Client: The target is SecB, a protein-export chaperone from Pseudomonadota. Its sequence is: MAETNTIEPTFEINQIYVKDLSFEAPNSPRIFTREYKLKYDHDFEVTQQPLDATNGIFESQLKWTVTAKTEDGDVAYVTECHQAGIFTLKGYDEETLNEMVKKACPQVLFPYLRETIGQMIAKGGFPAFYLPPVSIALMYENKNAVISRSDSGATG

The starting minibinder is: SNLLSEEEFERRVRREFKKFISNFSDLELRILSKAFGFDSVDDYIDYMYDDLYDWMEYEYDAENQ

What is the site like?

Consultant: It is largely hydrophobic. Binder helix 2 lies against SecB's Phe11, Met100 and Val108, while helices 1 and 3 meet the target loop from Tyr130 to Ser135. All structures and outcomes here are computed predictions, not measurements, and real binding may differ.

Client: With that design as the template, what does E16D+F20L do?

Consultant: It ranks better and becomes the template. In helix 1, Leu20 keeps phenylalanine's contacts with target Pro133 and Val134 but loses Ser135. Position 16 has no stable partner either way. Leucine may fit the loop more comfortably, though the two changes cannot be separated.

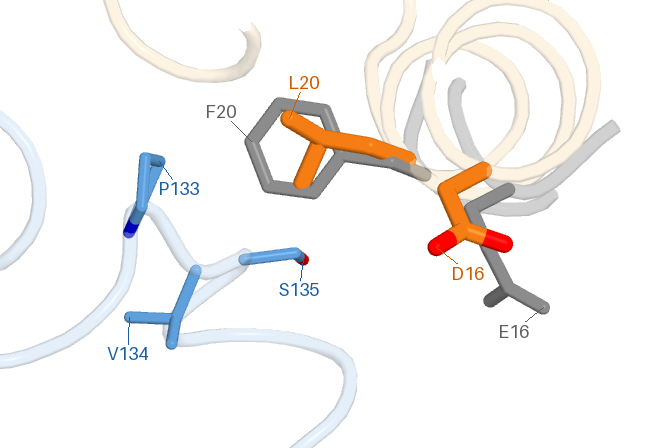
F20L and E16D with target Pro133, Val134 and Ser135, with old side chains gray, new ones orange and target residues blue. Here and below, any dashes link polar atoms that lie close in one sampled model; a bond that most other predictions lack is treated as absent in the text.

Client: What about L20K+N23W?

Consultant: Predicted affinity is far lower. Lys20 leaves target Pro133 and Val134 for Leu138, and Trp23 trades Ser135 and Leu138 for Lys103 and Ala137. Added charge and bulk plausibly pull helix 1 off the loop.

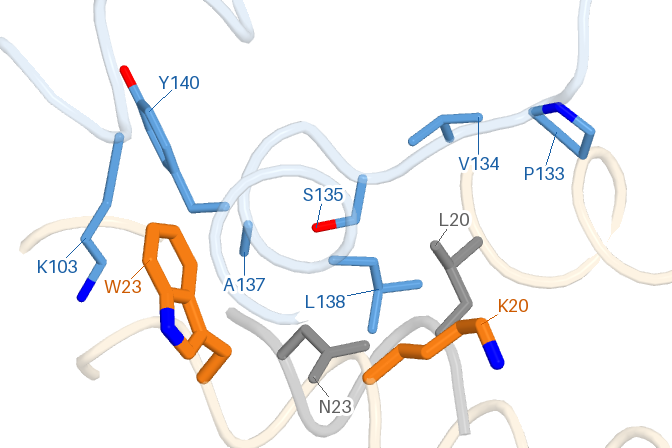
L20K and N23W with target Lys103, Pro133, Val134, Ala137 and Leu138.

Client: And L27F+F36L, in helix 2?

Consultant: That variant ranks far worse. Phe27 keeps target Met100 and adds Tyr92 and Thr96, but Leu36 loses Pro111, retaining only Val108. The lost reach at 36 or the extra bulk at 27 could be responsible.

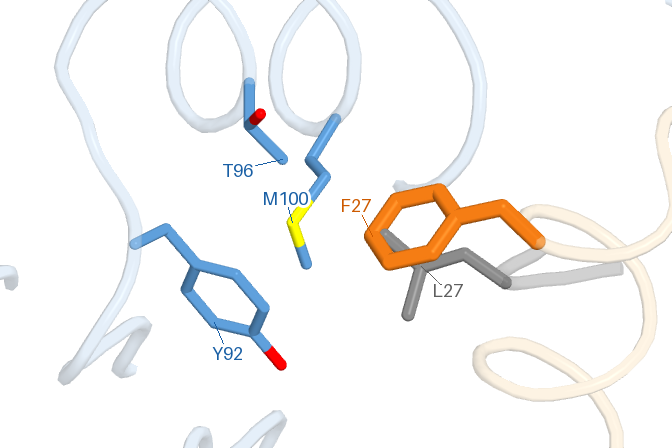
L27F with target Tyr92, Thr96 and Met100.

Client: How does E28P+I31L fare?

Consultant: It is predicted to destabilize the complex greatly. Leu31 keeps the same partners, while Pro28 exchanges target Lys103 for Glu99 and Met100. The binder shifts, and its Leu20 loses the target loop. Proline lacks a backbone hydrogen-bond donor and may distort helix 2.

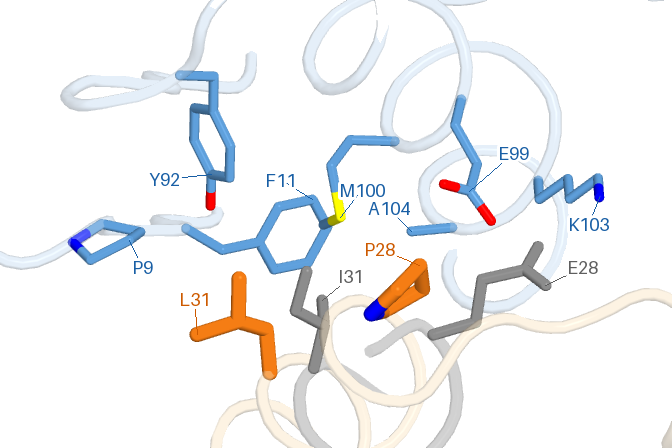
E28P and I31L with target Phe11, Tyr92, Glu99, Met100 and Lys103.

Client: What does N23G do?

Consultant: It is predicted to boost binding and joins the template. Asn23 rests against target Ser135 and Leu138, whereas Gly23 makes a backbone hydrogen bond to Ser135. Binder Leu20 also regains Ser135. Removing the side chain probably lets helix 1 approach the loop more closely.

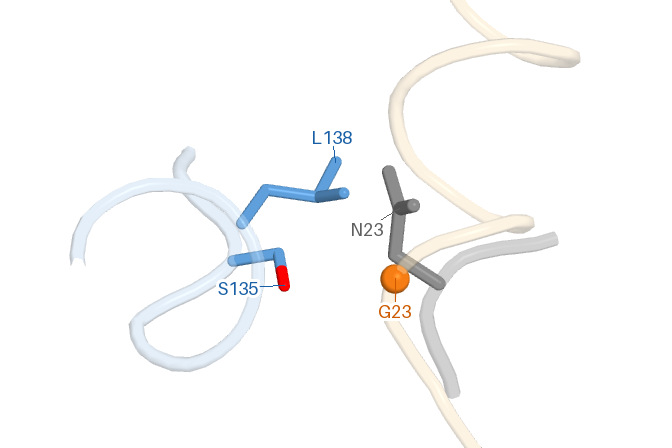
N23G with target Ser135 and Leu138.

Client: And G23M at that position?

Consultant: The variant is much less likely to bind, by the model. Met23 touches target Leu138 and Met139, and its backbone hydrogen bond moves from Ser135 to Lys103. The binder repositions, taking its Leu20 off Pro133 and Val134. Together with the tryptophan variant, this suggests there is little room at 23.

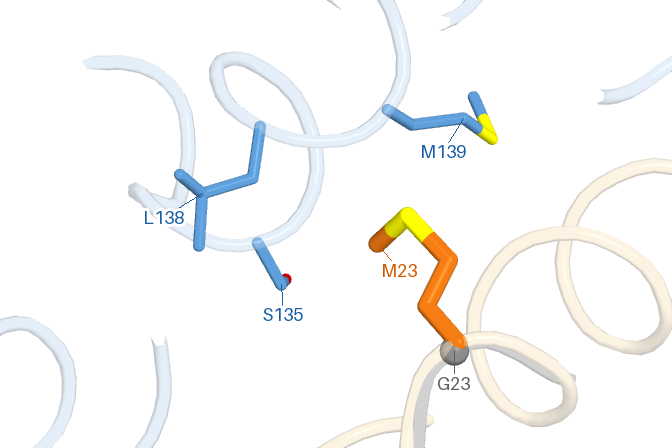
G23M with target Ser135, Leu138 and Met139, the old binder overlaid on the new pose.

Client: What happens with K19I+E28M?

Consultant: Predicted affinity is higher, and both changes enter the template. Lys19 only grazes target Leu138, while Ile19 meets Ala145. Position 28 switches from target Ala104 to Lys103. Binder Asp16, Ile31 and Trp55 also gain target Ala145, Tyr92 and Val146, respectively. Nonpolar side chains may settle better against alanine and lysine's hydrocarbon stem, but neither change earns the credit alone.

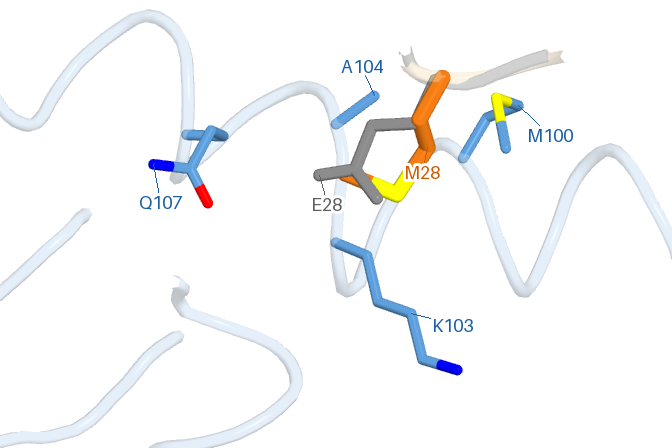
E28M with target Met100, Lys103, Ala104 and Gln107.

Client: How about F24Y+D51F?

Consultant: It is predicted to diminish binding sharply. Tyr24, in the loop after helix 1, adds a hydrogen bond to target Gln107. In helix 3, Phe51 still touches target Pro133 and Arg114 but cannot form aspartate's salt bridge to the arginine. The binder shifts and loses Ala145. The missing charge pair is a plausible cause, although the new hydroxyl could contribute.

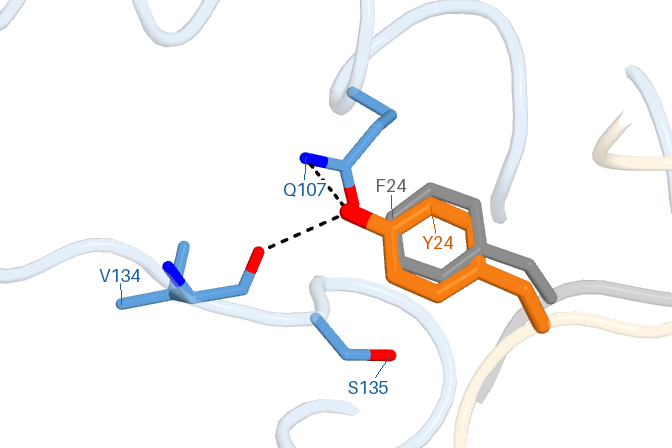
F24Y with target Gln107, Val134 and Ser135.

Client: What about Y58R+D61N, in helix 3?

Consultant: It ranks about the same, so the template stays. Tyr58 lies against target Tyr130 and hydrogen-bonds to the backbone of Ala128, and Arg58 does neither. Position 61 has no lasting contact before or after. The tyrosine's contacts appear dispensable.

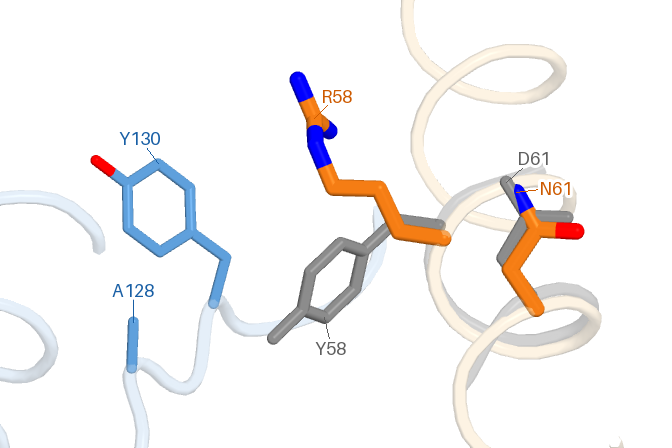
Y58R and D61N with target Ala128 and Tyr130.

Client: And D16N?

Consultant: Predicted affinity is essentially unchanged, and the template keeps Asp16. Both side chains touch target Ala145, which offers no charged partner, so the negative charge seems unimportant.

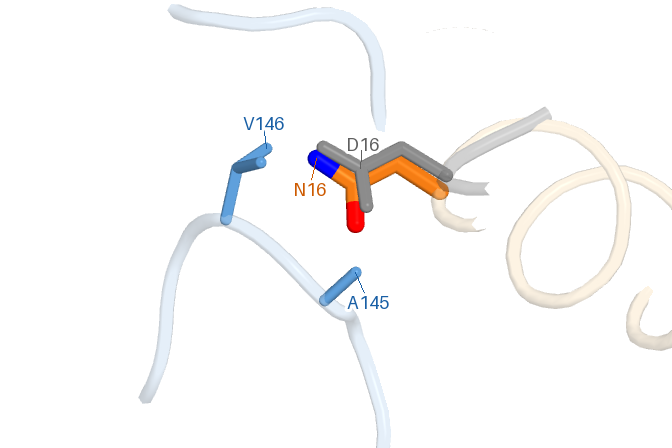
D16N with target Ala145 and Val146.

Client: What does A35F do?

Consultant: It ranks worse. Ala35, in helix 2, sits against target Phe11, while Phe35 reaches Ile13 and Val108 instead. The ring probably cannot fit where the methyl group does, so being more hydrophobic is not enough.

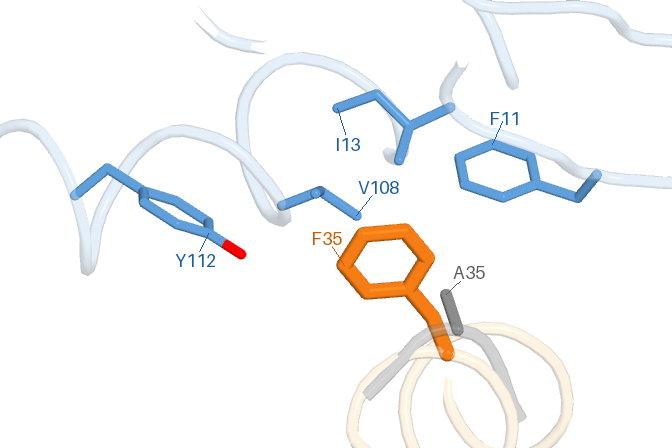
A35F with target Phe11, Ile13 and Val108.

Client: How does Y58T compare?

Consultant: It is about as likely to bind, by the model, and is not carried forward. Thr58 gives up target Ala128 and Tyr130. As a lone change, it is more direct evidence that those contacts contribute little.

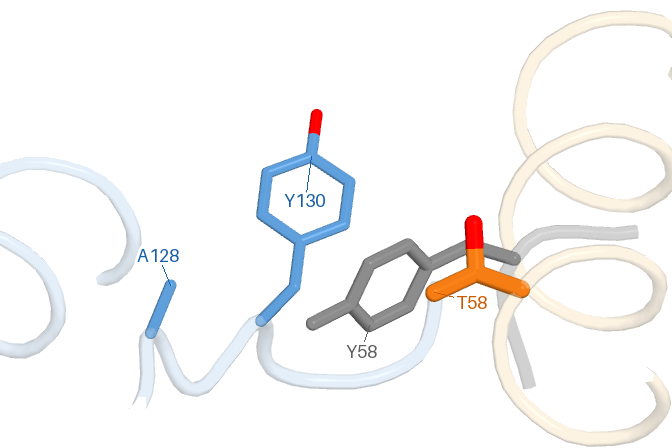
Y58T with target Ala128 and Tyr130.

Client: And I31V?

Consultant: It ranks about level with the template, which keeps Ile31. Valine, one carbon shorter, holds target Phe11 and Met100 but no longer reaches Tyr92, suggesting that this contact is optional.

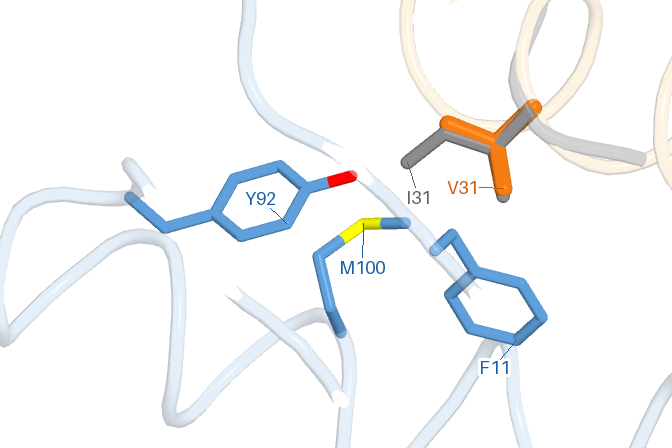
I31V with target Phe11, Tyr92 and Met100.

Client: What comes of L20M+Y58R?

Consultant: Predicted affinity is lower. Met20 keeps leucine's partners, yet helix 1 loses target Ala145 and the hydrogen bond from Gly23 to Ser135. Arg58 touches target Tyr130 but loses Ala128 and comes near the likewise positive Arg114. The earlier variant with Arg58 is neutral, which casts suspicion on methionine, though charge repulsion may also matter here.

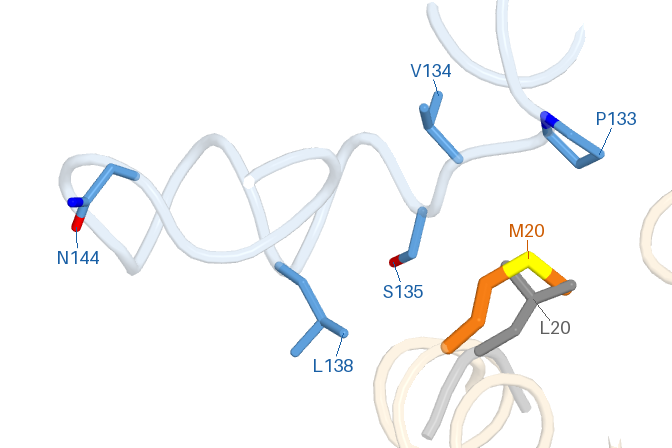
L20M with target Pro133, Val134 and Ser135.

Client: And L20Y+F24M?

Consultant: This pair is predicted to destabilize the complex severely. Tyr20 keeps the loop contacts and adds a hydrogen bond to the backbone of target Val134, while Met24 retains Gln107 but loses Ser135. Helix 1 again loses Ala145 and Gly23's hydrogen bond. A larger residue at 20, or the missing ring at 24, may unseat it.

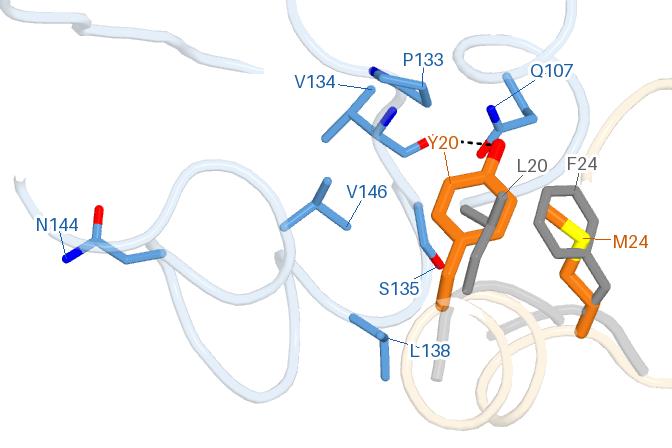
L20Y and F24M with target Gln107, Pro133, Val134 and Ser135.

Client: What about I19D+M28W?

Consultant: It ranks worse. Asp19 loses target Ala145 and only brushes Leu138. Trp28 spreads beyond target Lys103 to Glu99, Ala104 and Ala137, but binder Leu27 loses Met100 and Trp55 loses Val146. Charge at 19 or bulk at 28 may disturb the surrounding fit.

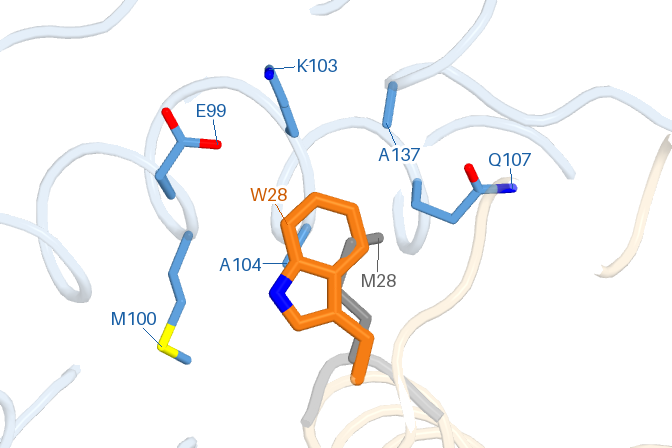
M28W with target Glu99, Lys103, Ala104 and Ala137.

Client: Which design is best overall?

Consultant: The template carrying E16D+K19I+F20L+N23G+E28M. It ranks far better than the start, and its interface is predicted with confidence. Its sequence is: SNLLSEEEFERRVRRDFKILISGFSDLMLRILSKAFGFDSVDDYIDYMYDDLYDWMEYEYDAENQ

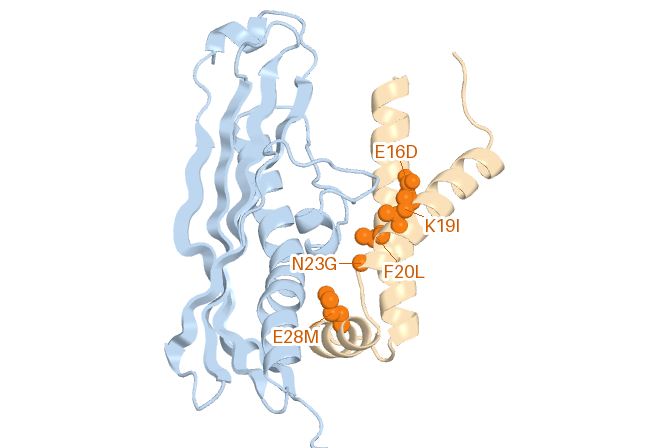
The final complex, with the target pale blue, the binder pale orange and side chains that differ from the start as orange spheres.

Client: So what does this target want from a binder?

Consultant: The predictions favor a close fit to SecB's loop at Pro133 to Ser135, with leucine at binder position 20, glycine at 23 and phenylalanine at 24. Nonpolar Ile19 and Met28 are favored as a pair.

On helix 2, they favor small Ala35 and isoleucine or valine at 31 against target Phe11, with Leu27 on Met100 and Phe36 reaching Pro111. On helix 3, the best design keeps acidic Asp51 opposite target Arg114, with Leu52 and Trp55 on the loop. Support for 24, 27, 36 and 51 comes only from paired changes, and 52 and 55 are never varied. Positions 16 and 58 look tolerant.

The predictions disfavor bulk at 23 or 35 and, less certainly, lysine, methionine or tyrosine at 20, charge at 19, and proline or tryptophan at 28. New contacts do not appear to compensate for dislodging helix 1 from the target.